Side-chain swaps in a minibinder against a DUF1428 domain-containing protein

The target, a DUF1428 domain-containing protein: MSYVDGFVIAVPDANREQFIAHARHFDAMFLEFGATRVVECWGDDVPDGKLTDFRRAVQAEPGESVVFSWIEWPDKASRDAGMERIMQDPRMPGAGDMPFDGKRMIFGGFAPVVSLPA

The starting binder, 83 residues long: SRKIINALAWFLYLYPEFLGEYGEEYEELAKKLRNFSEEEIEKLLKEFGKKITKEGRKQLRKFLKQMGMSDKEIDEFFEELDR

Backbone model:
């Protein structure tokens, strides 16, 4: 059963290129340790909601864009093993070494309950 | 172990509110934690164990599980934290 780690991140527009470089470096590590796909999406058409929206979810400030990201794994066990290895790897960024405010990042693990191929 | 210390550094950075008035201190400490000697880490953990809230301990356990740690490793960590 496949498994997904999902992320929503507020990233300063001025840090877009730093974010992309950071992501290319670290996302390759997920693939090395068993992830099957990693996607980082820069907000393009992110509407303001009446009750809630992506920007409010991460307290995005003026000058920031929302990044929507996920990591696909073959299953939960593979994901847990991969994360354990990543946490030991010296290439793992230090806390606070990200081109965004990690404190406002939200994330979680998700089990796909509907998966329809094209 | 080094993986739990790295996970702890991320926890302290992400969730300083669970340290109450000490949150900002531990948030800044988290950025340097990977460079601490084992002796420095041992001393820090003794102080940390006294300052983290009960809710913080619950959340830290959940976070360590999220980072792939086993229940056995987590239990051993908290036993050492309380020693």
């Amino acid at each position: 059963m496949s498994y997904v780690d999902g992320f929503v991140i507020a990233v300063p527009d001025a840090n877009r290129e730093q974010f992309i470089a950071h992501a290319r470096h670290f996302d390759a590590m997920f693939l090395e340790f068993g992830a099957t796909r990693v996607v980082e999406c820069w907000g393009d058409d992110v509407p303001d909601g009446k009750l809630t929206d992506f920007r409010r979810a991460v307290q995005a400030e003026p000058g920031e864009s929302v990044v929507f990201s996920w990591i696909e794994w073959p299953d939960k066990a593979s994901r847990d093993a991969g994360m354990e290895r990543i946490m030991q790897d010296p290439r793992m960024p230090g806390a606070g070494d990200m081109p965004f405010d990690g404190k406002r990042m939200i994330f979680g693990g998700f089990a796909p309950v509907v998966s329809l191929p094209a | 172990s080094r993986k739990i210390i790295n996970a702890l550094a991320w926890f302290l950075y992400l969730y300083p509110e669970f340290l109450g008035e000490y949150g900002e201190e531990y948030e800044e400490l988290a950025k340097k934690l990977r460079n601490f000697s084992e002796e420095e880490i041992e001393k820090l953990l003794k102080e940390f164990g006294k300052k983290i809230t009960k809710e913080g301990r619950k959340q830290l356990r959940k976070f360590l599980k999220q980072m792939g740690m086993s229940d056995k490793e987590i239990d051993e960590f908290f036993e050492e934290l309380d020693r």

The site ran from a target helix bearing Arg79, Met83, Glu84, Met87 and Gln88, through a loop spanning Pro90 to Phe100, and past Gly102 and Lys103 to a strand carrying Phe107. The binder's first helix lay across it, with Trp10 and Tyr13 on the loop, while its second and fourth helices made flanking contacts. Nothing was measured at the bench: every structure and outcome came from a model that predicts structures. Each trial was compared with the best design up to that point, the parent sequence.

1. Ala9Tyr, in the binder's first helix, was disfavored by the calculation. The alanine had only grazed target Ala95, and with tyrosine the model could not place the binder reliably. There may have been too little room for a ring so near the target loop.

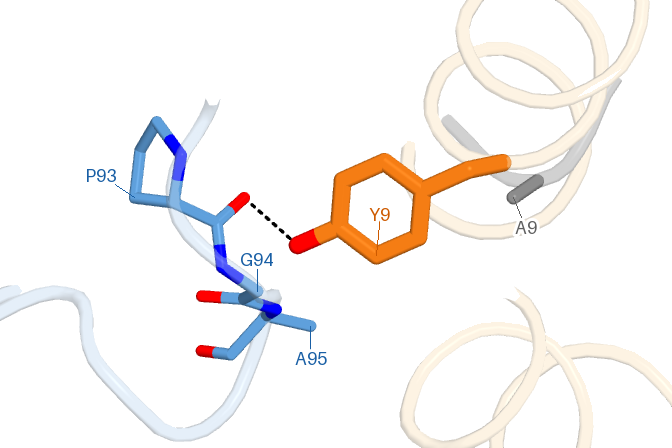
Ala9Tyr beside target Pro93, Gly94 and Ala95, with the old side chain gray, the new one orange and the target's residues blue. Only one of the repeated predictions is pictured each time, with dashes for its possible hydrogen bonds; the discussion ignores those that don't recur across predictions.

2. Glu27Leu, in the second helix, was computed to be neutral. Glutamate had rested against target Lys103 and formed a salt bridge with it, whereas leucine made no lasting contact. Binder Tyr13 left target Gly96 but gained a hydrogen bond to the Phe100 backbone, and binder Leu14 and Lys31 picked up target Met105 and Gly96, respectively. These gains may have offset the lost bridge.

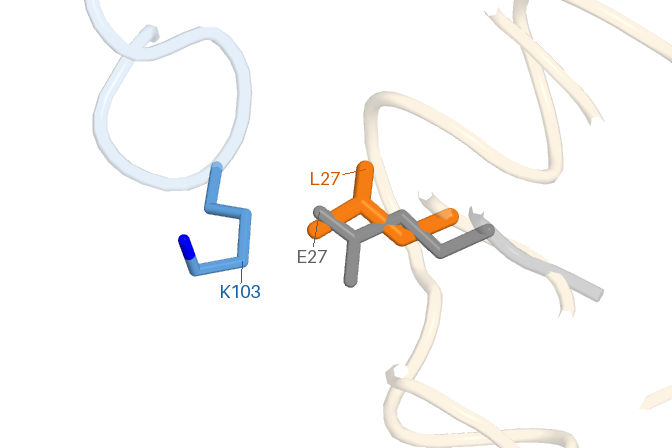
Glu27Leu with target Lys103.

3. Lys3Val, early in the first helix, made no real difference to the calculation. Valine kept the packing against target Met87 and Gln88 but gave up Glu84, salt bridge included, and binder Met69 slipped off Met87. A second charge pair thus appeared dispensable.

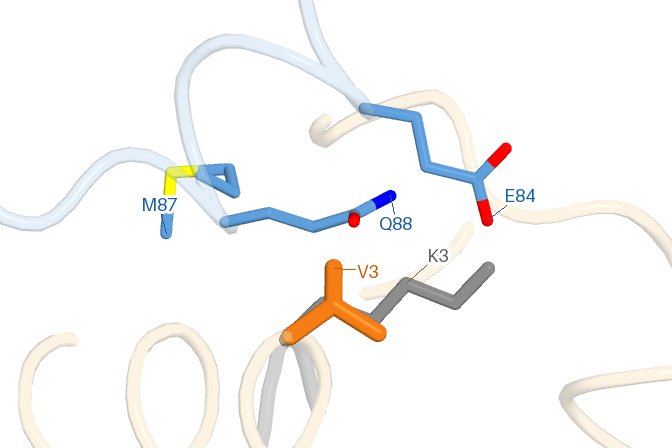
Lys3Val with target Glu84, Met87 and Gln88.

4. Asn6Leu, Arg34Leu and Gln66Trp together were computed to be neutral. In the first helix, Leu6 traded a hydrogen bond to the target's Met87 backbone for added packing on Met92. In the second, Leu34 lost arginine's bond to the target's Met92 backbone and scarcely reached Gly94. In the fourth, Trp66 kept the main-chain bond to target Arg79 and spread over Phe7, Phe107 and Gly108. Binder Trp10, Met67 and Met69 each lost contact with a target methionine, so gains and losses may have cancelled.

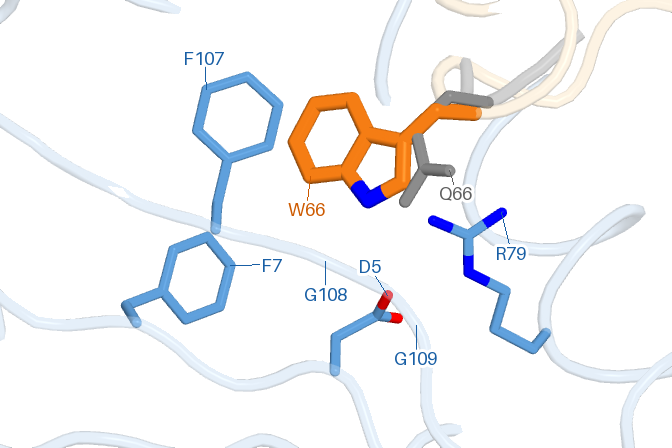
Gln66Trp among target Phe7, Arg79, Phe107 and Gly108.

5. The calculation disfavored Phe63Leu, in the fourth helix. Phenylalanine had lain against target Phe107, and the leucine variant yielded no dependable binding arrangement. A flat aromatic ring probably complemented that partner better than a smaller, branched side chain.

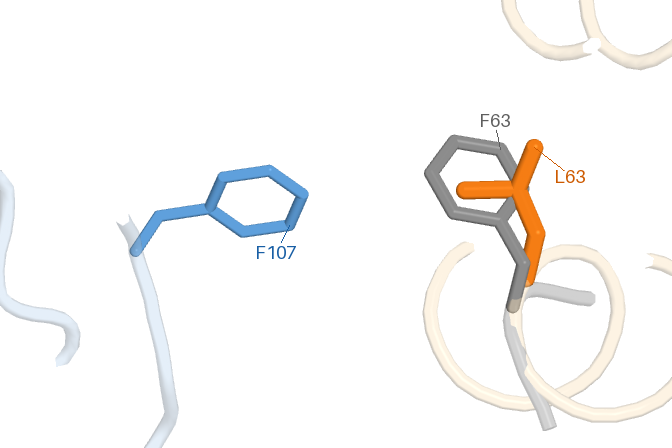
Phe63Leu with target Phe107.

6. Met69Phe, in the loop after the fourth helix, was computed to be unfavorable. Methionine had leaned on target Met87, but with phenylalanine the binder's position became uncertain. Both are hydrophobic, so the flexible chain may have fitted where a rigid ring could not.

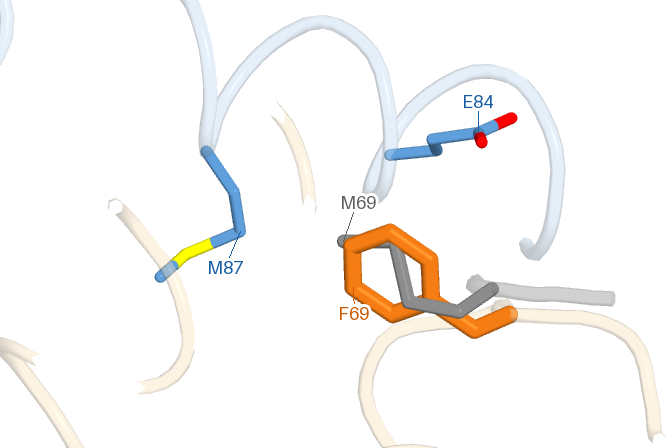
Met69Phe near target Glu84 and Met87.

7. Tyr15Ile, Arg34Lys and Gln66Arg were, as a group, neither favored nor disfavored. Ile15, in the loop after the first helix, only brushed target Phe107, as tyrosine had. Lys34 retained the hydrogen bond to the target's Met92 backbone but left Gly94. Arg66 covered target Phe107 and Gly108 and formed a salt bridge with Asp5, yet also brought positive charge close to Arg79, which may have eroded any benefit.

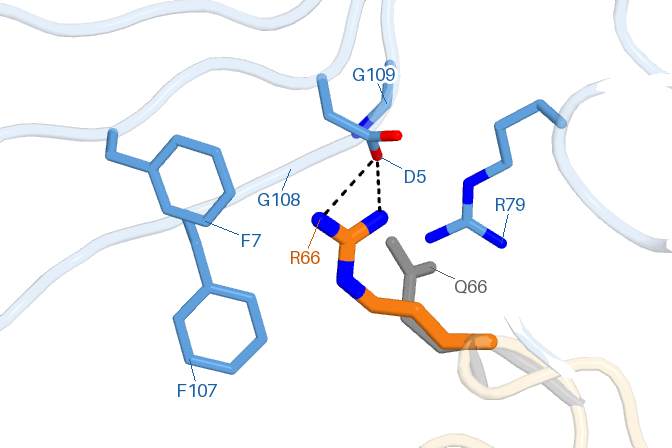
Gln66Arg among target Asp5, Arg79, Phe107 and Gly108.

8. The combination of Trp10Tyr, Arg34Leu and Gln66Glu was disfavored by the calculation. No trustworthy complex emerged. Trp10 had nestled among target Met92, Gly94, Ala95 and Met98 and hydrogen-bonded to the Pro93 backbone, a role the smaller tyrosine might fill poorly. However, Leu34 could not donate arginine's hydrogen bond, and Glu66 added negative charge to a position within reach of target Asp5, so no single swap could be blamed.

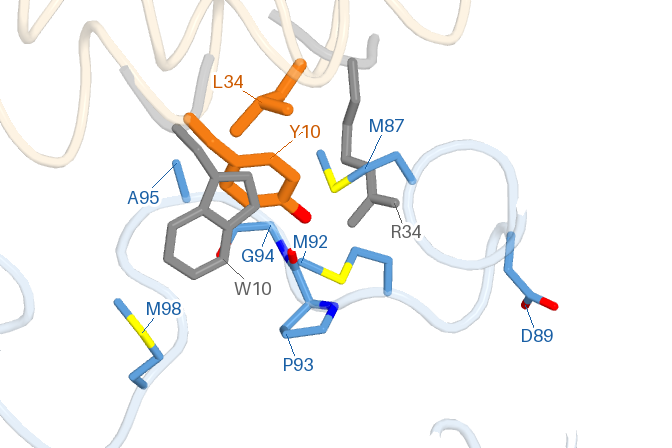
Trp10Tyr and Arg34Leu, laid onto the earlier design's pose, beside target Met92, Pro93, Gly94, Ala95 and Met98.

9. Gly49Lys, in the third helix, was favored by the calculation and entered the parent sequence. Neither residue made a persistent contact with the target, so the interface did not explain the result. Lysine suits a helix better than glycine does and may have steadied the binder's own fold.

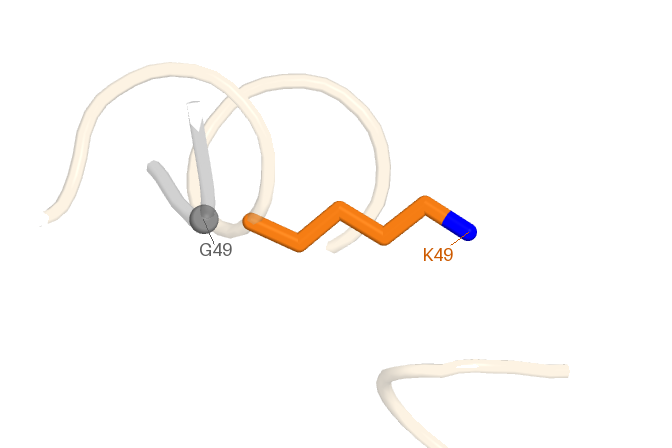
Gly49Lys, with no target residue close enough to be drawn.

10. Glu73Asp, in the fifth helix, was computed to be favorable and was carried forward. Both acids sat near the like charge of target Glu84. Binder Met69 gained packing on Glu84, while binder Lys3 lost its packing on Glu84 and Met87, and binder Met67 left target Met83. The shorter acid may have eased repulsion, though the contacts gave no clear explanation.

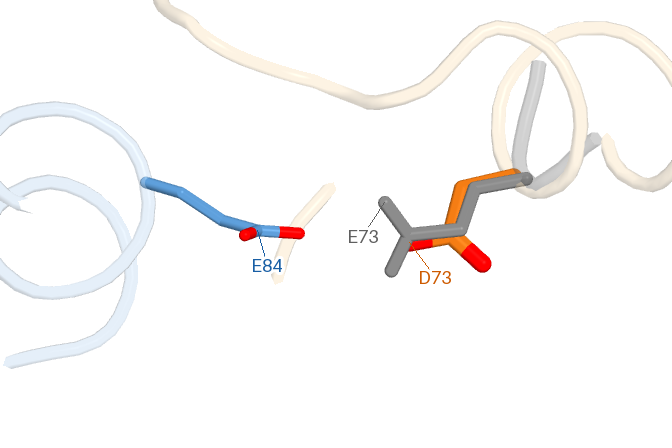
Glu73Asp near target Glu84.

11. Arg34Lys, now alone, was computed to be neutral. In this parent sequence, arginine hydrogen-bonded to the backbone of target Pro90, Met92 and Pro93; lysine kept only the Met92 bond, along with the packing on Gly94. Binder Met67 gained a main-chain bond to target Glu84, while binder Met69 lost Glu84 and Met87. Arginine's extra bonds apparently offered little net advantage.

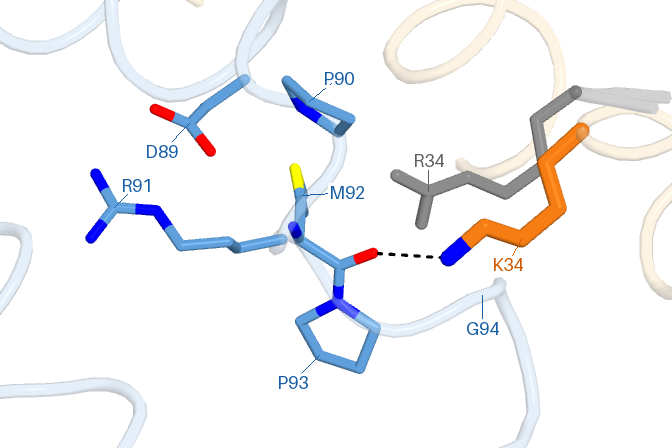
Arg34Lys beside target Pro90, Met92, Pro93 and Gly94.

12. Arg2Glu, Tyr15Arg and Gln66Phe were strongly favored by the calculation, and all three joined the parent sequence. Position 2, in the first helix, stayed clear of the target. Where tyrosine had hardly reached target Phe107, Arg15 lay against it and hydrogen-bonded to the backbone of Lys103 and Met105, a natural role for a long donor side chain. Phe66 added packing on target Phe107 and Gly108 while keeping the main-chain bond to Arg79. Tryptophan and arginine had covered that patch in neutral trials, so coverage alone was no guarantee, and the credit belonged to the three swaps jointly.

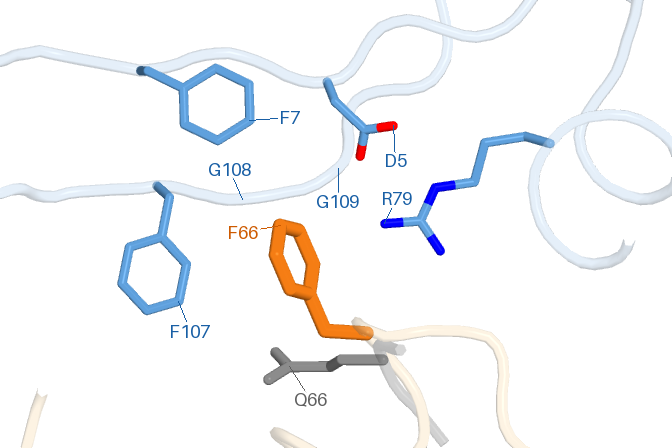
Gln66Phe among target Arg79, Phe107 and Gly108.

13. Lys31Gln, in the second helix, was computed to be highly unfavorable. Both residues touched target Gly96, so the direct contact did not account for it. Elsewhere, binder Glu27 lost its packing on target Lys103 and came near the like charge of Asp101, and binder Trp10 left target Gly94. The positive charge of Lys31 may have helped the binder tolerate that nearby acid.

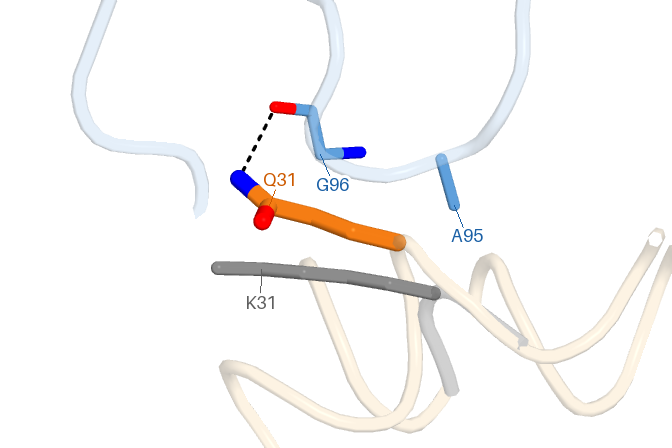
Lys31Gln beside target Ala95 and Gly96.

14. The calculation strongly disfavored Ala30Met, also in the second helix. Alanine had just reached target Ala95, and methionine found no stable target contact. Binder Tyr13 shifted from target Gly96 toward Phe100 and Gly102, and binder Lys3 lost packing on target Glu84 and Met87. The extra bulk may have disturbed how the binder sat on the loop.

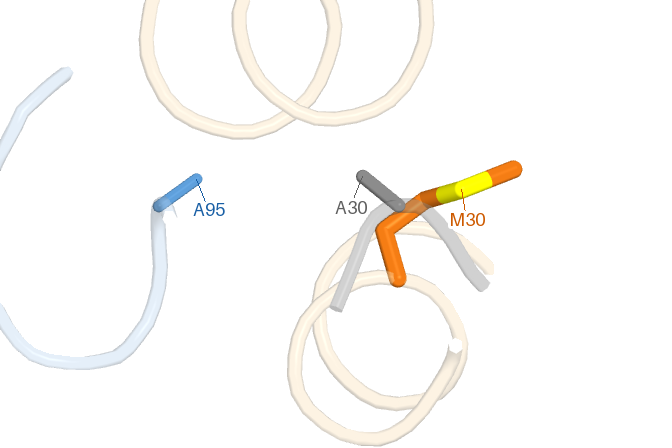
Ala30Met near target Ala95.

15. Phe63Leu, repeated in the newer parent sequence, was again computed to be unfavorable. This time leucine did rest on target Phe107, but binder Lys3 lost its hold on target Glu84 and Met87, and binder Tyr13 gained bonds to the target's Phe100 and Gly102 backbone. Touching Phe107 was apparently not enough, and the larger ring may have helped to position the whole binder.

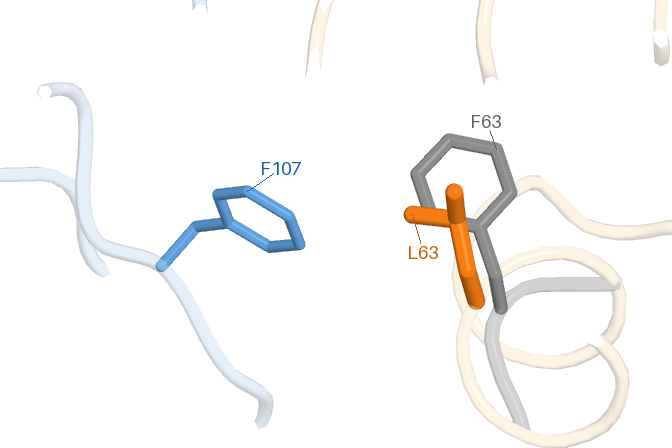
Phe63Leu in the newer parent sequence, with target Phe107.

16. Lys3Arg, Ala9Leu and Tyr13Trp, all in the first helix, were heavily disfavored by the calculation. Arg3 reproduced lysine's contacts, while Leu9 lost the light touch on target Ala95. Trp13 kept Ala95 and exchanged Gly96 for target Met98, Phe100 and Gly102, and binder Glu27 again approached target Asp101. Crowding at position 9 would agree with the first trial, but the swaps were not separated.

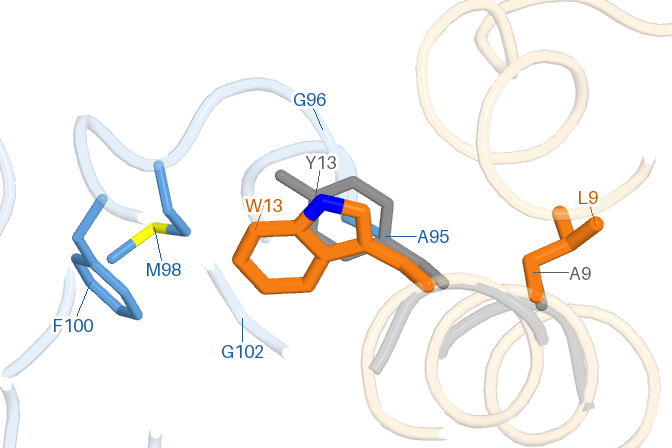
Tyr13Trp and Ala9Leu beside target Ala95, Gly96, Met98, Phe100 and Gly102.

17. Tyr13Leu, Ala30Gly and Phe63Pro together were computed to be very unfavorable. The model no longer settled on a placement. The swaps removed the rings that had met target Ala95, Gly96 and Phe107, and put glycine and proline, both poor helix formers, into helices. Any of these changes could have contributed.

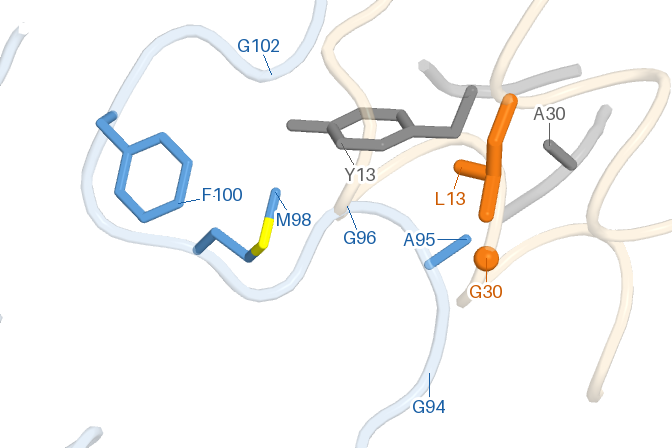
Tyr13Leu and Ala30Gly, laid onto the earlier design's pose, beside target Ala95, Gly96, Met98 and Phe100.

The best design came from trial 12 and carried Arg2Glu, Tyr15Arg, Gly49Lys, Gln66Phe and Glu73Asp. It was strongly favored over the starting binder, and its interface was predicted with confidence.

Its sequence: SEKIINALAWFLYLRPEFLGEYGEEYEELAKKLRNFSEEEIEKLLKEFKKKITKEGRKQLRKFLKFMGMSDKDIDEFFEELDR

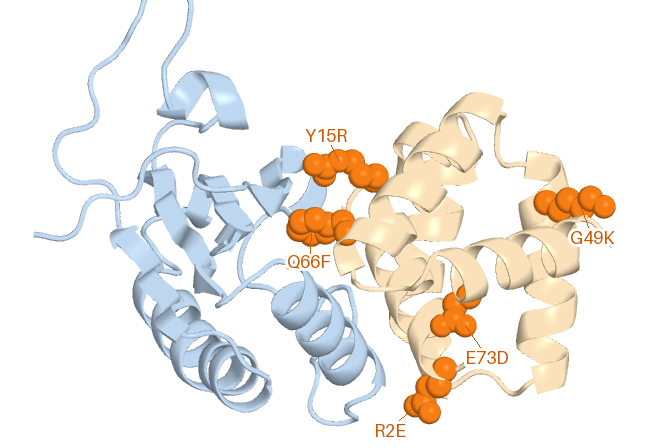
The final complex, with the target pale blue, the binder pale orange and side chains that differ from the start shown as orange spheres.

In sum, the predictions favored aromatic cover for two parts of the target. Binder Trp10 and Tyr13 lay on the loop from Met92 to Met98, though both were varied only alongside other swaps. Binder Phe63 lay on target Phe107, joined by Leu14 and, as part of one favorable set, Arg15 and Phe66. Hydrogen-bond donors at binder positions 15 and 34 met the target's backbone, with arginine or lysine serving at 34. The calculation also preferred lysine at binder position 31, flexible methionine at 69 against target Met87, the shorter acid at 73, and lysine over glycine at 49.

The salt bridges from binder positions 3 and 27 could each be given up without predicted cost. What the predictions argued against was bulk at binder positions 9 and 30 beside target Ala95, a rigid ring at 69, and loss of the ring at 63 or of the positive charge at 31.